# Shaping an antibody to fit a DUF4406 protein

The target is a DUF4406 domain-containing protein, or possibly one domain of it. The binding site is mostly helical, with adjoining loops and a strand.

Target sequence: MRIYISGKMTGLDKKEYVGKFNAAEKRLRGEGYEVINPVTVDAYGLDYEKSMAIDLILLESCDGIYMLDNWKESKGARIERNHAMSMGIIILYENQPVFQKFTDSIRSVTEKITEVAGI

Starting antibody Fv: VH: QVQLVESGPEMRKPGESLKISCKTSGYTTTFSSAAWVRQLPGKGLQWMGIISFRSGVARYHPSVQGHVTMSTDSSLTTAYLQWSSLKASDTGIYYCARLEHPLGETFFRESWGQGTLVTVSS VL: DIQLTQSPDSLAVSLGERATINCKSSQSLSDPYYDFNFLAWYQHKSGQPPKLLFFWGSLRDSGVSDRFSGSGSGTDFTLTIDNLQAEDVALYYCQHLWGDRKNFGQGTKLEIK

The predicted pose of the binder on its target:
């Protein structure tokens, strides 16, 4: 299961937003998820348009989007959340029991696949 | 400014294949997806699924999963909906929509095609 | 699977009056931490494609008249059309926005009395 981290970068000092995104990545990886952290894309120093282009493609490869608490203050994060909703990518929020909701969904799908496969 | 033109009406027999199209004209953004919604006779709107133009990632409603295939062309302007084996119960109107997320905007734009009538009868 | 039930199935309303259409979900569509709802409203007129009215429960799409409003939370949602006009005659649908299933309600037919 792969999760994309979404949150505010513009208007925050780099140390602050890199710290927030990396902390979220560590938390999610600790729970056994693959993580797409857009700080990697930010590090290339591309303009906003190119960065958003790459970020949205990466998001489309994910099963979930993890919204940091400051997402409403970020135009890019709001766009990503709307796109995730359109594509059927599950929306999760920082400080929610994200793993319970996402885990319950995964278990249900896994159980159905196992039953169909005759295992 | 974005216009979607769907392919014309189709008549087929059960078991035949069909591929219908939804072509975008005018200016388009690079962040778009195509959704398909159908209306069967005497029924309301039914969500069929969505496909990303850039990645080709598609997500199907379970009611059509394995029965239809969504695809896009290499120019990323045309979305396709395809059946390998039509059923009489596929008779209906098929709408495509293009969802676009202009950079710098917090909402998306949604444009619709005019609908394709598909008739499947023996 | 989330099911949506609309009420009434049809209604007739006089010009200039208020039309009210309800949508009930089998599961909550409300975000527990934010004022967002996983619900959209569509208008579908004969011979035309569907038209988006509201996104995220109550966010009006551009070009939608101020006479329309979307409200509700949890499992109960309402589309309200004030000062009904002849051009408002259509089928109206709610749609849930959770995950990839995105089911529509059965639709509500609005007519002029």
């Amino acid at each position: 299961m792969r999760i994309y981290i979404s949150g505010k970068m513009t208007g925050l000092d780099k140390k602050e937003y890199v710290g927030k995104f990396n902390a979220a990545e560590k938390r999610l990886r600790g729970e056994g998820y693959e993580v797409i952290n857009p700080v990697t894309v930010d590090a290339y120093g591309l303009d906003y348009e190119k960065s958003m282009a790459i970020d949205l493609i990466l998001l489309e490869s994910c099963d979930g989007i993890y919204m940091l608490d400051n997402w409403k203050e970020s135009k890019g994060a709001r766009i990503e959340r709307n796109h995730a909703m359109s594509m059927g990518i599950i929306i999760l929020y920082e400080n929610q029991p994200v793993f319970q909701k996402f885990t319950d969904s995964i278990r249900s799908v896994t159980e159905k696949i196992t039953e169909v496969a005759g295992i | 400014q974005v216009q979607l033109v769907e392919s014309g009406p189709e008549m087929r027999k059960p078991g035949e294949s069909l591929k219908i199209s939804c072509k975008t004209s005018g200016y388009t953004t690079t962040f778009s997806s195509a959704a398909w919604v159908r209306q069967l006779p005497g029924k309301g709107l039914q969500w069929m699924g969505i496909i990303s133009f850039r990645s080709g990632v598609a997500r199907y409603h379970p009611s059509v999963q394995g029965h239809v295939t969504m695809s896009t062309d290499s120019s990323l302007t045309t979305a396709y909906l395809q059946w390998s084996s039509l059923k009489a119960s596929d008779t209906g109107i098929y709408y495509c929509a293009r969802l676009e997320h202009p950079l710098g905007e917090t909402f998306f734009r949604e444009s619709w095609g005019q609908g394709t009538l598909v008739t499947v009868s023996s | 699977d989330i099911q949506l039930t609309q009420s009434p199935d049809s209604l007739a309303v006089s010009l200039g009056e208020r039309a009210t259409i309800n949508c009930k979900s089998s599961q909550s569509l409300s975000d527990p931490y934010y004022d967002f709802n996983f619900l959209a409203w569509y208008q579908h007129k004969s011979g035309q494609p569907p038209k988006l009215l509201f996104f995220w429960g109550s966010l009006r799409d551009s070009g939608v008249s101020d006479r329309f409003s979307g409200s509700g939370s949890g499992t109960d949602f309402t589309l309200t059309i004030d000062n009904l006009q002849a051009e408002d005659v259509a089928l109206y649908y709610c749609q849930h926005l959770w995950g990839d299933r995105k089911n529509f309600g059965q639709g509500t037919k609005l007519e002029i009395k």

H: and L: mark the antibody's heavy and light chains, each numbered sequentially; unprefixed residues belong to the target. Every structure and binding change here is computed, with nothing measured in the lab. Each round is compared with the reference, the best design so far.

## The light chain and its surroundings

Round 1. What verdict would you give L:Tyr33Gln/L:Asp100Val for binding the target?

Result: Favourable; predicted binding goes up. In CDR-L1, glutamine keeps tyrosine's packing against Gln96 and adds a hydrogen bond to it. In CDR-L3, valine settles against Gly88, which aspartate only grazed. Either could contribute, and both enter the reference.

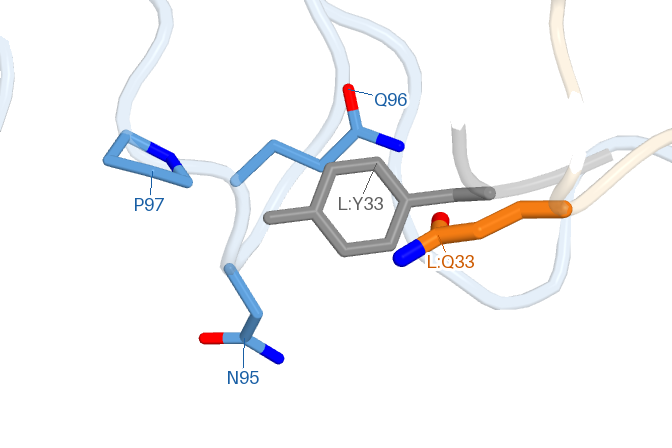
L:Tyr33Gln near Gln96, with the old side chain gray, the new one orange and target residues blue. In every panel, a dashed line is a polar contact in that particular model; the text goes by what most predictions agree on, which may be fewer bonds.

Round 2. How does L:Phe38Asp affect the thermodynamic favourability of binding?

Result: It is essentially unaffected in the prediction. This CDR-L1 position trades packing on Ile91 for a salt bridge with Arg81, perhaps an even exchange. The reference keeps phenylalanine.

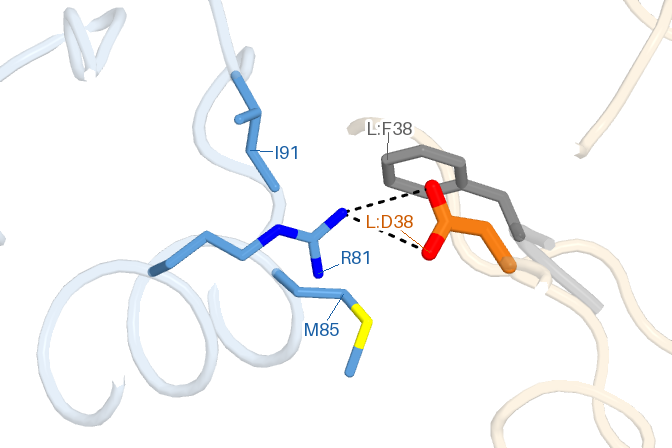
L:Phe38Asp beside Arg81, Met85 and Ile91.

Round 3. Does H:Phe31Tyr/L:Leu97Tyr/L:Trp98Tyr damage binding?

Result: It does; predicted binding suffers badly. H:Tyr31, in CDR-H1, keeps Leu56 but loses Ala53. The CDR-L3 tyrosines still pack on Met85 and Ile90, while L:Trp56 loses its hydrogen bond to Asn82. The new rings may fit these nonpolar surfaces less well, but no single swap can be blamed.

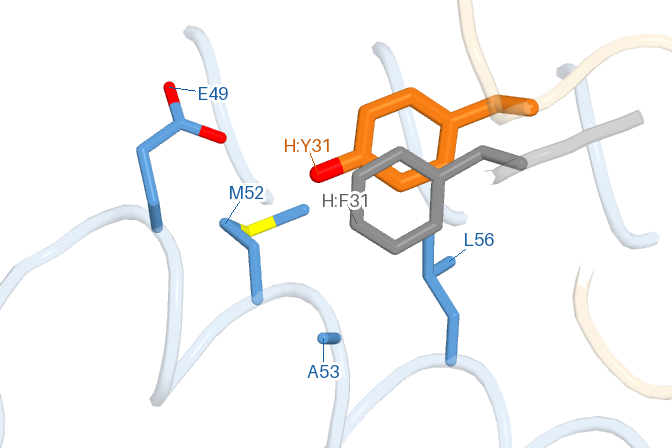
H:Phe31Tyr near Met52, Ala53 and Leu56.

Round 4. Is H:Leu103Gly/H:Phe107Leu/L:Tyr34Met a stronger binder?

Result: No, it is predicted to bind about as well. The two CDR-H3 positions only brush Lys75 and Asn82, before and after. L:Met34 gives up tyrosine's packing on Trp71 and Lys72, suggesting that contact is dispensable. The reference stands.

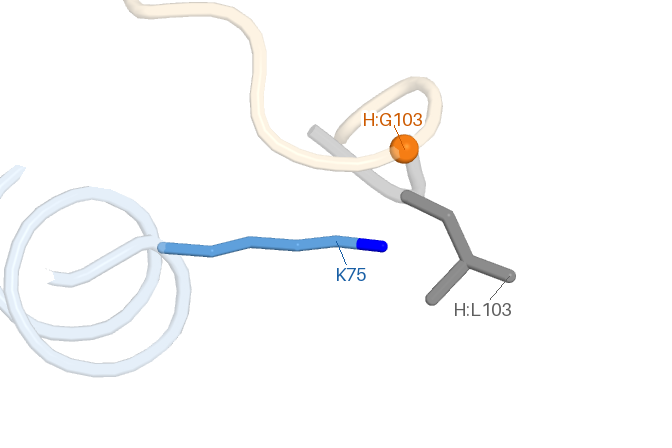
H:Leu103Gly beside Lys75.

Round 5. What is your verdict on L:Leu97Ile?

Result: Neutral; modelled binding is flat. Both isomers pack on Met85, which apparently accepts either branching pattern. Leucine stays.

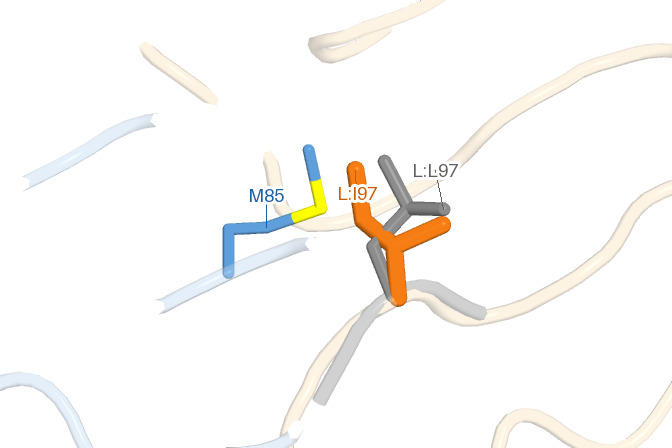
L:Leu97Ile beside Met85.

## The heavy-chain loops and their neighbours

Round 6. How does H:Ile50Asn affect the favourability of binding?

Result: It goes down sharply in the prediction. This CDR-H2 isoleucine packs on Ser86 and Met87; with asparagine, no reliable bound arrangement emerges. A polar amide is probably a poor substitute for hydrocarbon against methionine.

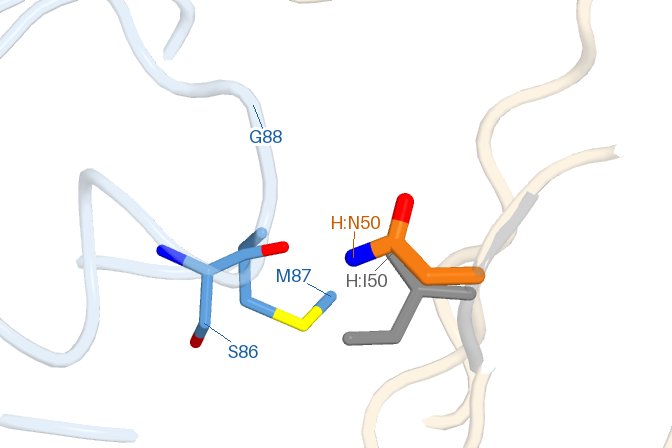
H:Ile50Asn overlaid on the reference pose, near Ser86, Met87 and Gly88.

Round 7. Does H:Ser52Lys damage binding?

Result: It does; predicted binding suffers severely, and the antibody cannot be placed with confidence. Serine, also in CDR-H2, hydrogen-bonds to Glu60 while packing on Met87. Lysine could complement the glutamate's charge, but is probably too long for this spot.

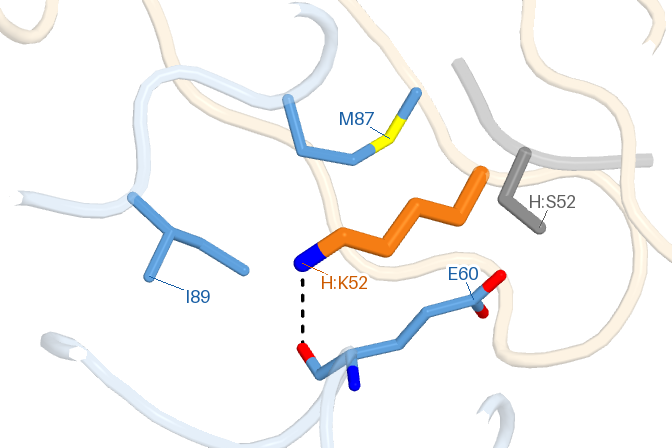
H:Ser52Lys near Glu60, Met87 and Ile89.

Round 8. Is H:Phe107Pro a stronger binder?

Result: No, expected binding is about the same. Proline packs on Asn82, which phenylalanine hardly reached, while L:Trp56 loses its hydrogen bond to that residue. The effects may cancel, and the swap is dropped.

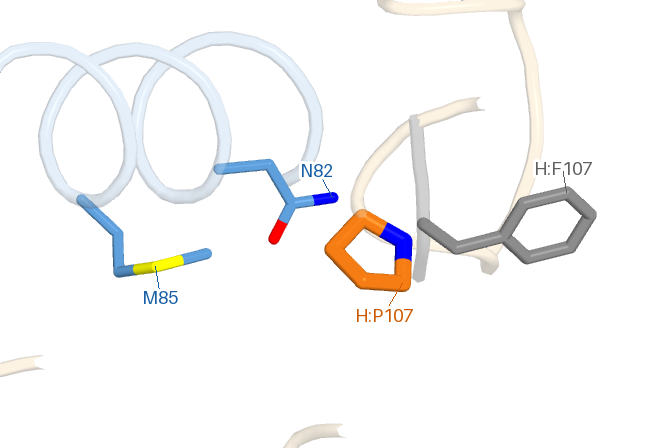
H:Phe107Pro beside Asn82 and Met85.

Round 9. What verdict would you give H:Phe31Tyr/L:Gln33Ser/L:Gly99Arg?

Result: Unfavourable; predicted binding goes down. H:Tyr31 keeps Ala53 and Leu56, adding Met52 and a hydrogen bond to the Glu49 backbone. However, the shorter L:Ser33 loses the hydrogen bond to Gln96. L:Arg99 packs on Ile90, which L:Trp98 releases, and brings positive charge near Lys112. These costs may outweigh the gains.

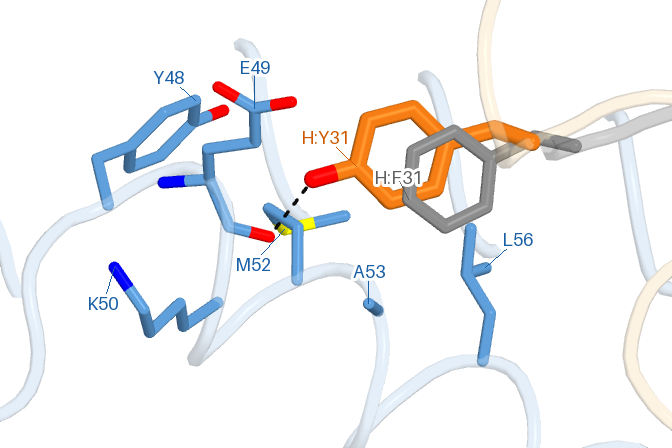
H:Phe31Tyr near Glu49, Met52, Ala53 and Leu56.

Round 10. How does H:Val57His/H:Arg59Val/L:Arg101Trp affect the favourability of binding?

Result: It drops steeply in the prediction, leaving no dependable pose. H:Val57 and L:Arg101 had little or no target contact. H:Arg59, in CDR-H2, hydrogen-bonded to the backbone of Glu60 and Cys62 and packed on Ile89. Valine's side chain cannot make those bonds, so it is the likeliest cause, though not tested alone.

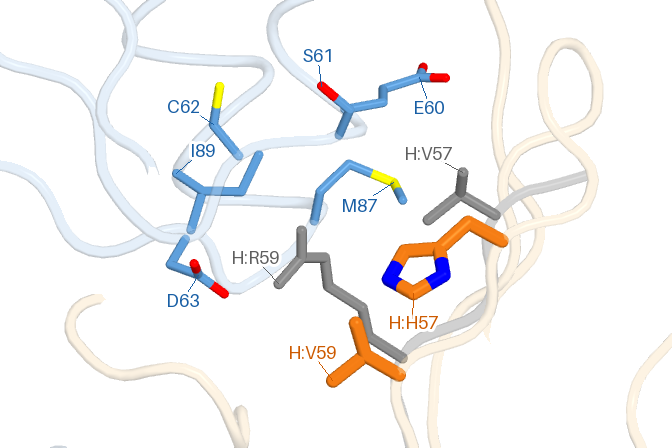
H:Val57His/H:Arg59Val overlaid on the reference pose, near Glu60, Cys62 and Ile89.

Round 11. Does H:Ile50Lys damage binding?

Result: It does; modelled binding suffers greatly. Lysine still packs on Ser86 and Met87 and adds hydrogen bonds to Ser86, but H:Ser52 loses Met87 and L:Lys102 loses its packing on Ser86. Together with round 6, this suggests the position needs a nonpolar side chain more than extra hydrogen bonds.

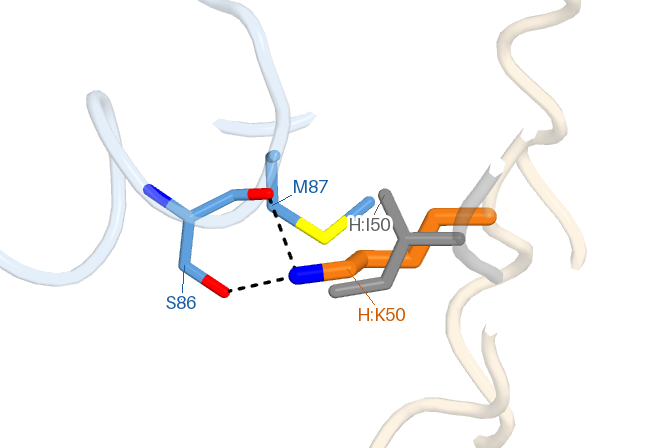
H:Ile50Lys beside Ser86 and Met87.

Round 12. Is H:Phe31Ser/H:Ser52Asp/H:Arg59Tyr a stronger binder?

Result: No, it is predicted to be far weaker, with no trustworthy pose. The swaps remove the ring on Ala53 and Leu56, replace Glu60's serine partner with a like charge, and take away arginine's grip on the backbone. Any of these could be costly.

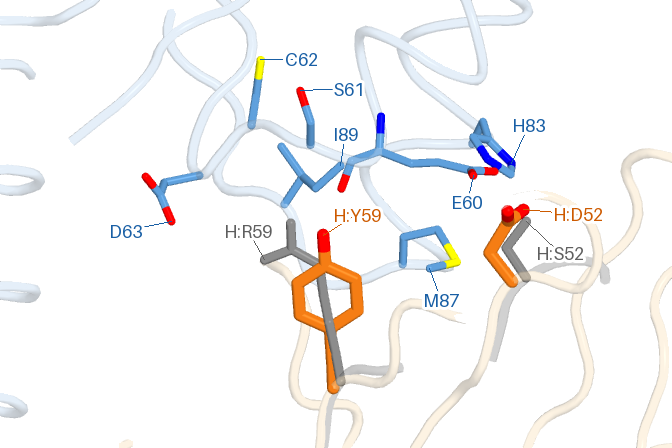
H:Ser52Asp/H:Arg59Tyr overlaid on the reference pose, near Glu60, Cys62 and Met87.

Round 13. What is your verdict on H:Phe31Leu/L:Gly99Thr/L:Arg101His?

Result: Strongly unfavourable; predicted binding falls a long way. H:Leu31 keeps Leu56 and trades Ala53 for His83, while both CDR-L3 positions remain marginal to the interface. Elsewhere, H:Ile50 loses Ser86 and L:Trp98 loses Ile90. The fit may have shifted, but the contacts do not reveal which swap is responsible.

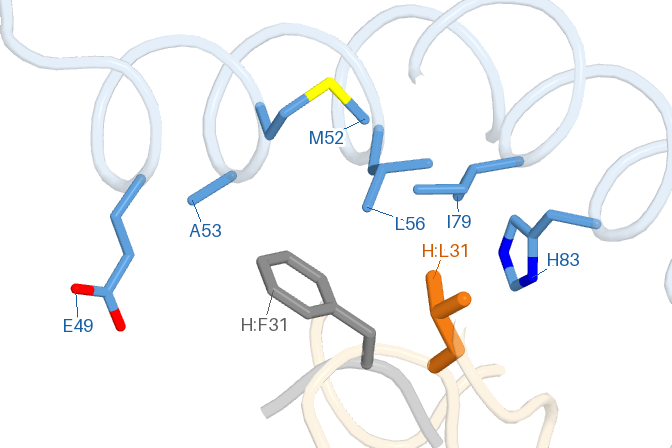
H:Phe31Leu near Ala53, Leu56 and His83.

## Around Glu49, Glu60 and the strand

Round 14. How does H:Gly104Tyr affect the favourability of binding?

Result: It goes up in the prediction. This CDR-H3 glycine only skimmed Lys75. Tyrosine packs on Tyr48 and Glu49, hydrogen-bonds to Glu49, and bonds to Lys75 through its backbone. Neighbouring H:Leu103 gains a backbone hydrogen bond with Tyr48. Replacing flexible glycine may help seat the loop, and this becomes the reference.

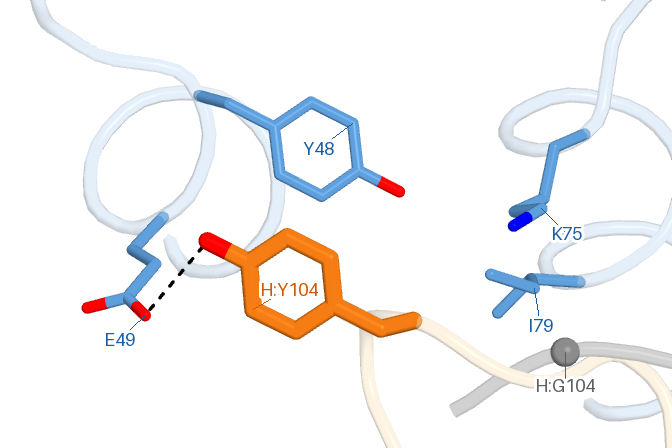
H:Gly104Tyr near Tyr48, Glu49 and Lys75, with the old binder overlaid on the new pose.

Round 15. Does H:Arg54Glu/H:Val57Ile/L:Phe38Tyr damage binding?

Result: It doesn't; predicted binding improves. H:Ile57 extends valine's packing on Glu60 to Ser61, and L:Tyr38 adds Met85 while keeping Ile91. H:Glu54 loses arginine's contact with the target's Ile57 and sits near the like-charged Glu60. Broader packing may outweigh that repulsion. All three swaps carry forward.

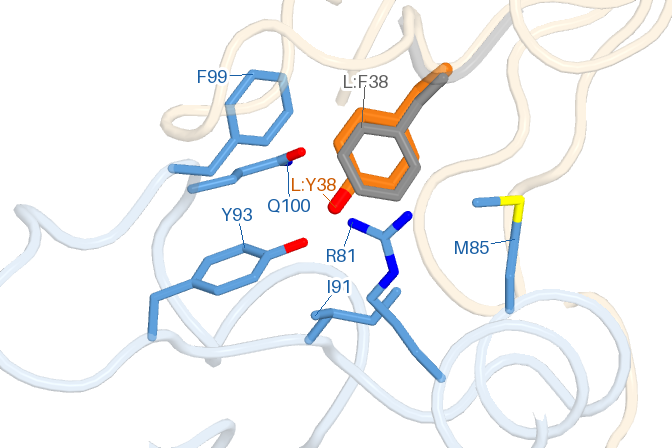
L:Phe38Tyr near Arg81, Met85, Ile91 and Tyr93.

Round 16. Is H:Leu99Ile/H:Tyr104Asp/L:Trp98Tyr a stronger binder?

Result: Yes, it is predicted to be stronger. H:Ile99 stays at the fringe of Ser86, and L:Tyr98 preserves packing on Ile90. H:Asp104 keeps the backbone bond to Lys75 but loses tyrosine's side-chain contacts and sits near the like-charged Glu49. These changes do not explain the gain, though H:Leu103 now packs on Glu49 and Ala53, hinting at a better-seated loop. All three are kept.

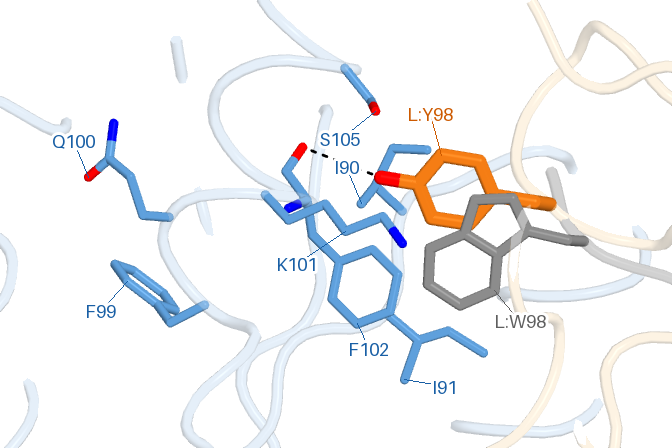
L:Trp98Tyr near Ile90, Ile91 and Lys101.

## What the target wants

The round 16 design is the best overall. It combines the swaps from rounds 1, 14, 15 and 16, and is predicted to bind far better than the start, with a confidently modelled interface.

Its sequence: VH: QVQLVESGPEMRKPGESLKISCKTSGYTTTFSSAAWVRQLPGKGLQWMGIISFESGIARYHPSVQGHVTMSTDSSLTTAYLQWSSLKASDTGIYYCARIEHPLDETFFRESWGQGTLVTVSS VL: DIQLTQSPDSLAVSLGERATINCKSSQSLSDPQYDFNYLAWYQHKSGQPPKLLFFWGSLRDSGVSDRFSGSGSGTDFTLTIDNLQAEDVALYYCQHLYGVRKNFGQGTKLEIK

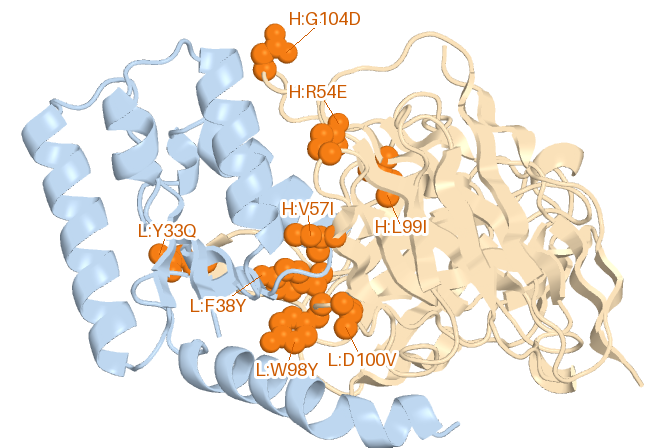
The final complex, with the target pale blue, the binder pale orange and side chains that differ from the start as orange spheres.

The predictions most clearly favour preserving CDR-H2's fit: nonpolar H:Ile50 against Ser86 and Met87, and small H:Ser52 hydrogen-bonding to Glu60. They also favour H:Arg59 reaching the target backbone and H:Phe31 on Ala53 and Leu56. Every variant replacing either fares worse, although always alongside other swaps.

Around that core, the favoured design covers Met85 with hydrophobic H:Phe108, L:Trp56 and L:Leu97, sets an aromatic L:Tyr98 on Ile90, and places L:Val100 against Gly88. At H:104, designs with tyrosine or aspartate both advance, sharing a backbone bond to Lys75. H:107 and L:38 tolerate quite different side chains.

The predictions argue against polar or charged residues at H:50, a long side chain at H:52, and trading a snug nonpolar fit for extra hydrogen bonds.